Q: The binder covers a surface of helices and loops on a bacterial AMP-dependent synthetase/ligase domain-containing protein. What does that surface offer?

Target: MRTGDLGHLDSEGYLYITGRVKEQYKLDIGEYIAPAPLEETLKLSAYIDQVMLYGFNRPNNVALIVAAMPAVEQYAKSNGISGSGESLLKESSIRDLFREELSVYGKDFKSFEHPQNFALLAEEWSIDNGLLTPTLKLKREVVEQKFKDLIESIYSE

Starting binder: MSEEEVTREELEELLERAIEAVQRLKRIYYERLENGEATPELERLLEDTKKEVLEFVKLVKEAENPEDYNRIYRRYLGIVERFFERIERL

This is the structural model for those sequences.
């Protein structure tokens, strides 16, 4: 029974599935990415508060990650990593922690869905700073525009 | 007890609620941790809930047909309701 289950693409390449709009985008290798399932799964990590996958017309996904700073600070304290606050996000051991978390919580997703690189942020995304809608959904285009230089630097690494 | 057909959309909605439960537990846990008020019981509740929801994610990704949707939904409906009941008592 497929008549009520048909998908379609809009003019911007977003795929729609029956009765429900699902955001998807296409990598330049031709694979479709539905970012929300992986984004929601990644938020199960103790260390990830918010995340946006990005990869439209790019060779791979990357992620912008808002870190759960209380958890990161406790991790740093427990592991003898000096520093506090936002400066911890620059530590290589903290970056290694997040790489491991992405691997653990992404294990059931296809390899092309995984972010190949990421940036860590300390400032939350909110209605007040214009990055979430009143219903607490990501304004993806606004986040992309705000962090466009950061996103380009992630791909240049 | 009814054997009504569960749609994939209904199953996905239940999963979204399960993930919401984890997000609320994370917020509660780390707020209390920051204040020196986190307990081993709260930590275990968070970890157990995360493990259960990870399994739920895997099952939903593998689900292909209404029999799968019904089976998974029946398994998780009460579980997810209990997540929220436990949160309410915190």
């Amino acid at each position: 029974m497929r008549t009520g289950d048909l998908g379609h693409l809009d003019s911007e390449g977003y795929l729609y599935i029956t009765g429900r709009v699902k955001e998807q985008y296409k990598l330049d290798i031709g694979e479709y990415i539905a970012p929300a399932p992986l984004e929601e799964t990644l938020k199960l990590s103790a260390y990830i508060d918010q995340v946006m996958l990005y990869g439209f017309n790019r060779p791979n996904n990357v992620a912008l990650i808002v870190a759960a700073m209380p958890a990161v600070e406790q991790y740093a304290k427990s592991n003898g990593i000096s520093g506090s606050g936002e400066s911890l996000l620059k530590e290589s051991s903290i970056r290694d922690l997040f790489r491991e978390e992405l691997s653990v919580y992404g294990k059931d997703f296809k390899s092309f869905e995984h972010p190949q690189n990421f940036a860590l942020l300390a400032e939350e995304w909110s209605i007040d700073n214009g990055l979430l809608t009143p219903t607490l959904k990501l304004k993806r285009e606004v986040v992309e525009q705000k962090f466009k230089d950061l996103i380009e630097s992630i791909y240049s690494e | 007890m009814s054997e009504e057909e569960v749609t994939r959309e209904e199953l996905e909605e239940l999963l979204e609620r399960a993930i919401e439960a984890v997000q609320r537990l994370k917020r509660i846990y780390y707020e209390r941790l920051e204040n020196g008020e986190a307990t081993p019981e709260l930590e275990r509740l968070l970890e157990d809930t995360k493990k259960e929801v990870l399994e739920f994610v895997k099952l939903v990704k593998e689900a292909e047909n209404p029999e799968d949707y019904n089976r998974i939904y029946r398994r998780y409906l009460g579980i997810v309701e209990r997540f929220f009941e436990r949160i309410e008592r915190l």

A: It mixes nonpolar and charged side chains. The binder's first helix runs past target Glu40 to Ile48 and on to Pro70 and Gln74, while its second faces Leu44, Tyr105, Asp108 and Phe109. All structures and outcomes here are computed, and none comes from an assay.

Q: Each design is compared with the template, the best binder so far. What does p.Gln23Trp do in the first helix?

A: It is strongly disfavored by the calculation. Binder Gln23 rests against target Lys43, but with tryptophan no reliable binding arrangement emerges. The bulky ring may not fit there, though no contacts are available to confirm it.

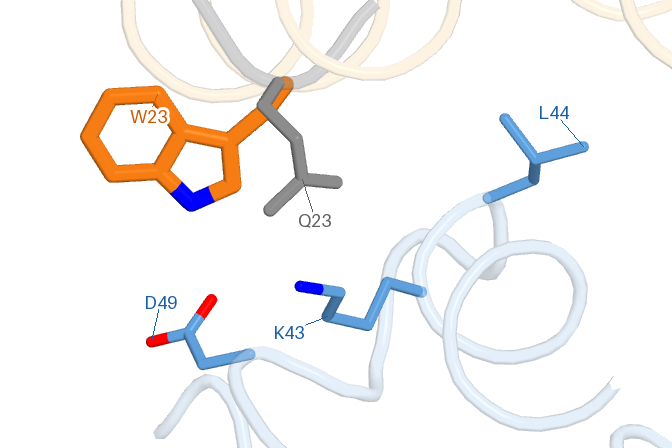
The edit p.Gln23Trp near target Lys43, Leu44 and Asp49, with the old side chain gray, the new one orange and target residues blue. Each close-up shows one of several predicted models, with close polar atoms joined by dashes; the text counts only contacts that most of the models share.

Q: And p.Glu16His, earlier in that helix?

A: Predicted affinity holds steady. Binder Glu16 has no stable partner in this model, and histidine only grazes target Glu40. The template stays.

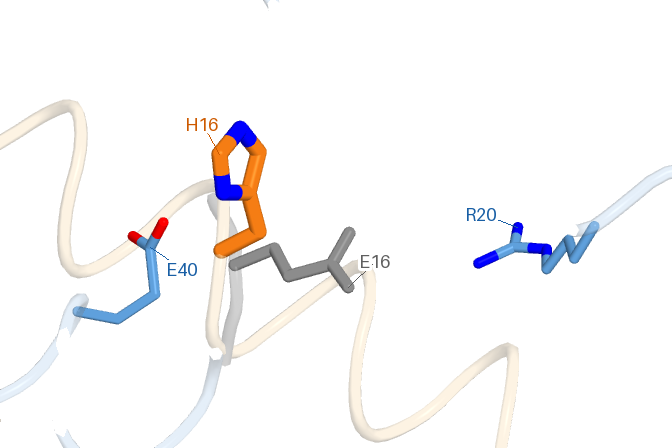
The edit p.Glu16His with target Arg20 and Glu40.

Q: What about p.Leu33Ala, near the end of the first helix?

A: The calculation is indifferent. Binder Leu33 leans on target Gln74, which alanine no longer reaches, so this contact at the rim seems to contribute little.

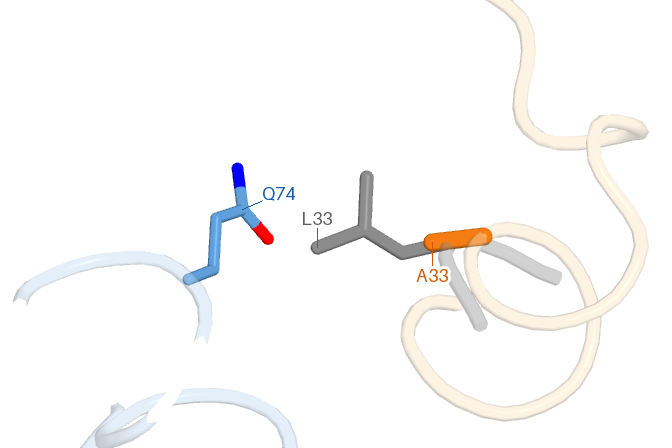
The edit p.Leu33Ala with target Gln74.

Q: How does p.Lys50Glu fare in the second helix?

A: It is expected to hurt. Binder Lys50 hydrogen-bonds to target Tyr105. Glutamate also bonds to that tyrosine and lies against it, but the binder shifts position. The charge reversal may be responsible, though the contacts alone don't explain the loss. Lysine stays.

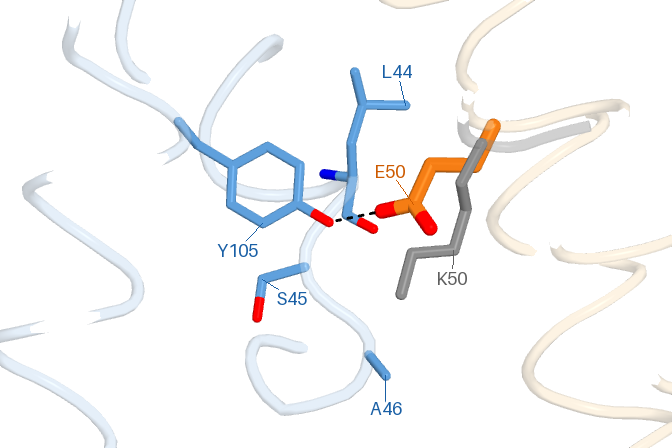
The edit p.Lys50Glu with target Leu44, Ser45, Ala46 and Tyr105.

Q: What happens one turn along, with p.Leu54Phe?

A: Predicted affinity increases, and this design becomes the template. Binder Leu54 touches target Leu44 and Tyr105. Phenylalanine keeps those and extends to Thr41 and Lys107, although binder Gln23 loses its contact with target Lys43. In this setting, the broader ring plausibly covers more of a largely nonpolar patch.

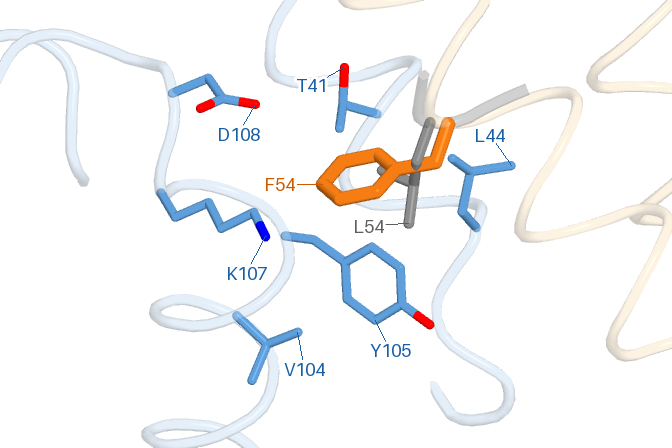
The edit p.Leu54Phe with target Thr41, Leu44, Tyr105 and Lys107.

Q: Does p.Arg86Glu, in the third helix, matter?

A: It is expected to neither help nor hurt. Neither side chain makes steady contact with the target, so the reversed charge has no evident partner.

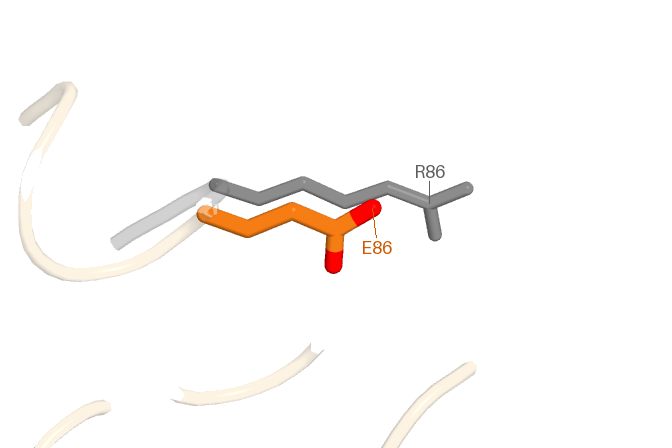
The edit p.Arg86Glu, with no target residue near enough to draw.

Q: And p.Arg8Asn, early in the first helix?

A: Predicted affinity is essentially unchanged. Neither arginine nor asparagine engages the target consistently. Elsewhere, binder Lys61 picks up target Asp108, but the template remains the same.

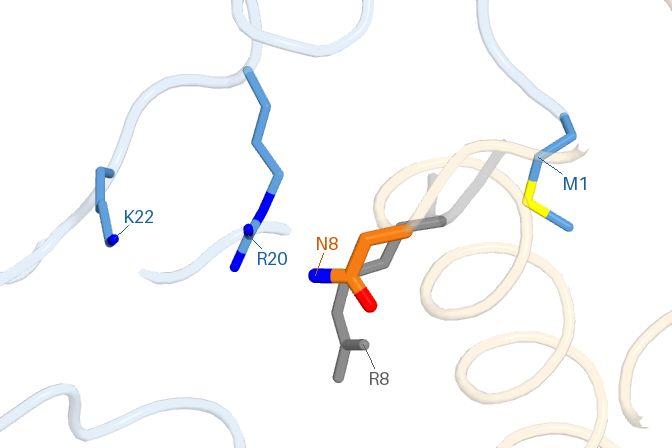
The edit p.Arg8Asn with target Met1, Arg20 and Lys22.

Q: What comes of p.Lys61Leu, late in the second helix?

A: The calculation favors it, making this the new template. In the previous one, binder Lys61 lies against target Phe109. Leucine contacts both Phe109 and Asp108, and a nonpolar side chain probably suits the aromatic ring better than a charged one.

The first helix also resettles. Binder Gln23 trades a hydrogen bond to the backbone of target Asp49 for one to that of Lys43, while binder Tyr30 bonds to the backbone of Ala46 and meets Ala68. Binder Glu9 loses its hold on target Arg20, and binder Glu16 loses a salt bridge to Lys137. The gain may therefore not be purely local.

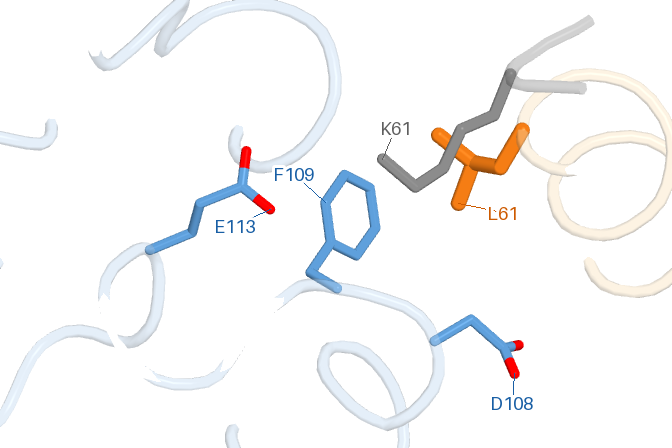
The edit p.Lys61Leu with target Asp108, Phe109 and Glu113.

Q: What about p.Ile19Phe, in the middle of the first helix?

A: Predicted affinity increases greatly, and the edit joins the template. Binder Ile19 touches only target Glu40, whereas phenylalanine spreads across Glu40, Thr41 and Leu44. Binder Lys50 also gains contact with target Leu44, and binder Val57 with Phe109. The ring likely fills space along the target helix and lets the surfaces fit more closely.

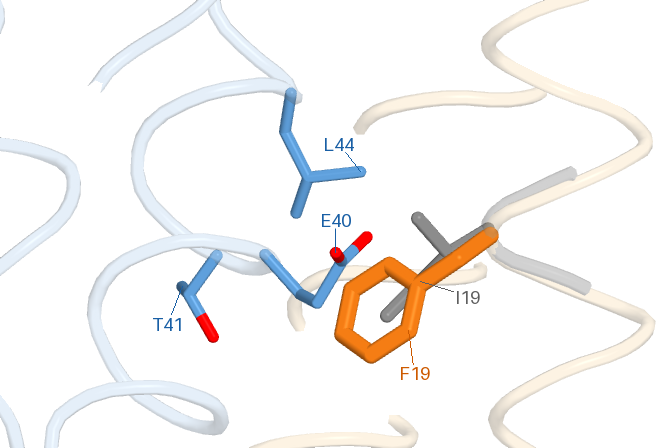
The edit p.Ile19Phe with target Glu40, Thr41 and Leu44.

Q: How does nearby p.Val22Met compare?

A: It is neutral in the calculation. Valine and methionine both sit against target Leu44, so the longer chain finds no new partner. Binder Lys50 nestles against target Tyr105, without a predicted benefit. Valine stays.

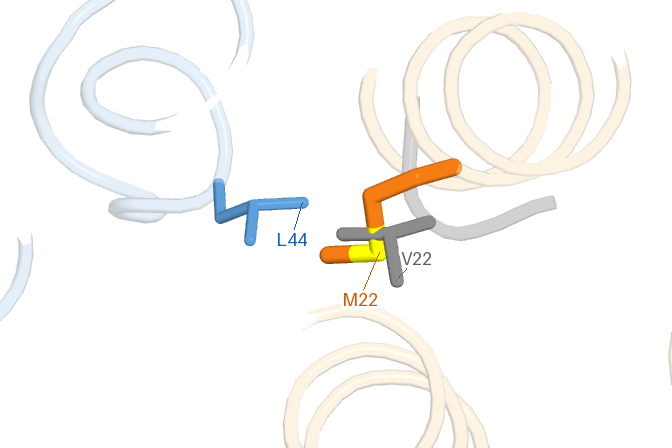
The edit p.Val22Met with target Leu44.

Q: What does the reversal p.Phe54Leu do?

A: Predicted affinity stays about level. Leucine keeps target Leu44 and Tyr105 but gives up Thr41 and Lys107. The ring's earlier advantage thus seems to depend on context, perhaps because binder Phe19 now also covers target Thr41 and Leu44. The template keeps Phe54.

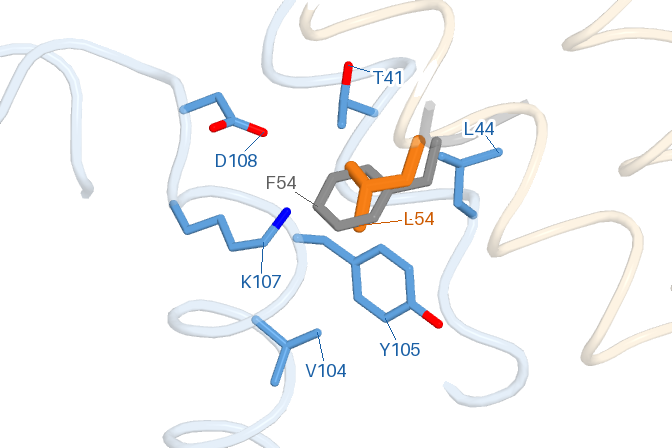
The edit p.Phe54Leu with target Thr41, Leu44, Tyr105 and Lys107.

Q: And p.Phe54Val?

A: No real change is expected. Valine retains only target Tyr105, which binder Lys50 now also presses against. This template appears to tolerate nonpolar side chains of several sizes at position 54, and phenylalanine remains.

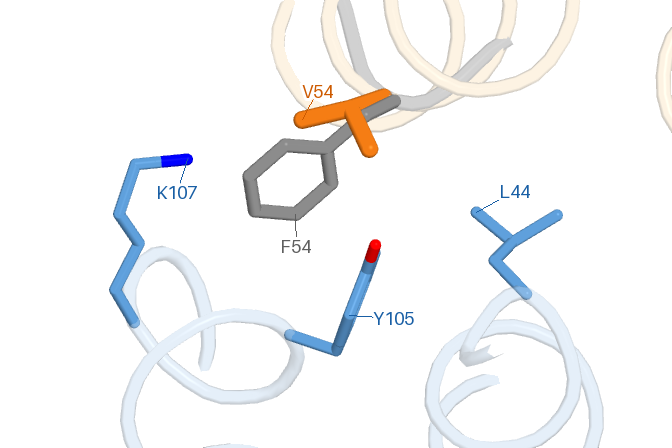
The edit p.Phe54Val with target Leu44, Tyr105 and Lys107, the old binder overlaid on the new pose.

Q: What follows from p.Glu9Lys, early in the first helix?

A: The calculation shows no preference. Binder Glu9 merely brushes target Arg20, and lysine has no lasting contact, so little seems to be at stake. Binder Phe54 additionally reaches target Val104, but the edit is not kept.

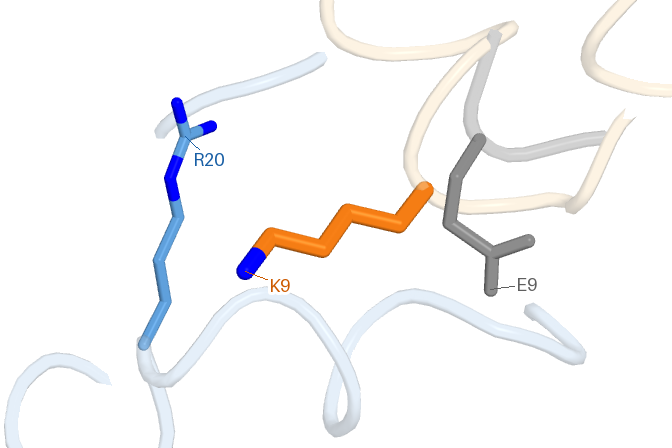
The edit p.Glu9Lys with target Arg20.

Q: What about p.Tyr30Val, farther along that helix?

A: Predicted affinity decreases. Binder Tyr30 hydrogen-bonds to the backbone of target Ala46 and rests against Ala68 and Pro70. Valine, short and without a hydroxyl, does none of this. Binder Arg27 also loses its salt bridge to target Asp49, and binder Leu33 leaves Pro70 and Gln74. A new bond from binder Lys50 to the backbone of target Leu44 doesn't compensate. Tyrosine seems to anchor this end of the helix, and it stays.

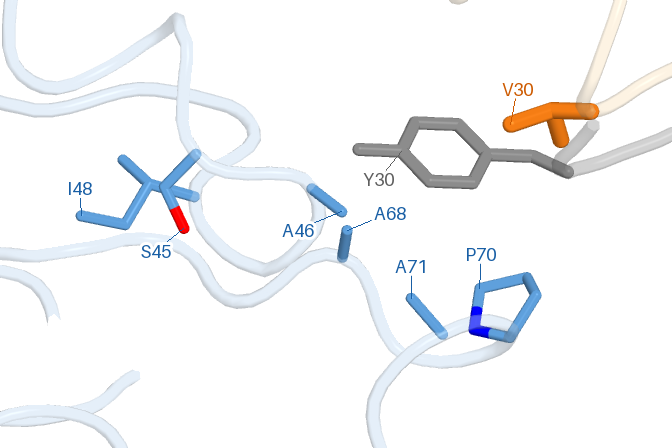
The edit p.Tyr30Val with target Ala46, Ala68 and Pro70.

Q: And p.Arg27His, a turn earlier?

A: Predicted affinity is about the same. Binder Arg27 forms salt bridges with target Asp49 and Glu124, while histidine offers just a hydrogen bond to Asp49. Such pairs may add little because water competes for the charges. Arginine remains.

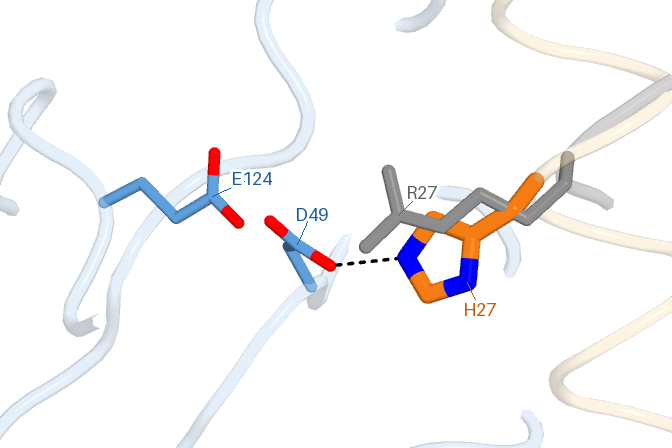
The edit p.Arg27His with target Asp49 and Glu124.

Q: Which design is best overall?

A: The template carrying p.Ile19Phe, p.Leu54Phe and p.Lys61Leu. Its predicted affinity is far above the start's, and its interface is modelled with confidence.

Final binder: MSEEEVTREELEELLERAFEAVQRLKRIYYERLENGEATPELERLLEDTKKEVFEFVKLVLEAENPEDYNRIYRRYLGIVERFFERIERL

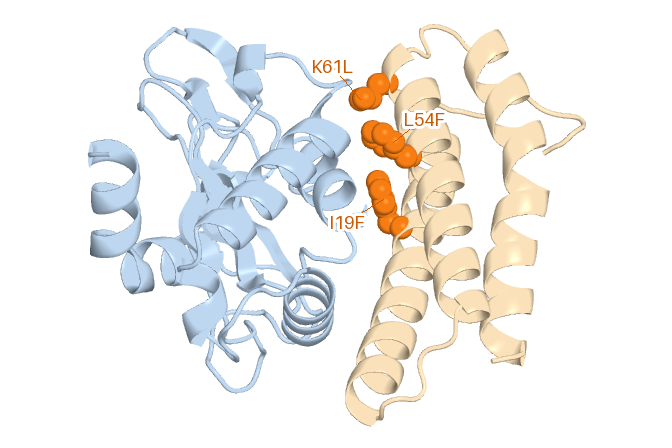
The final complex, with the target pale blue, the binder pale orange and side chains that differ from the start as orange spheres.

Q: What does this target want from a binder?

A: The predictions favor nonpolar coverage around target Thr41, Leu44, Tyr105 and Phe109. On the binder, that means above all phenylalanine at 19, along with leucine at 61. Position 54 accepts phenylalanine, leucine or valine once those are in place, and 22 accepts valine or methionine.

Around that center, they favor keeping binder Tyr30 for its ring and hydrogen bond, Gln23 beside target Lys43, and Lys50 beside Tyr105. Binder Lys26 bonds to the backbone of target Lys43, Ser45 and Ile48, but no edit tests its importance. The substitutions at binder positions 8, 9, 16, 27, 33 and 86 make little predicted difference. The calculation argues against valine at 30, glutamate at 50 and, most strongly, tryptophan at 23.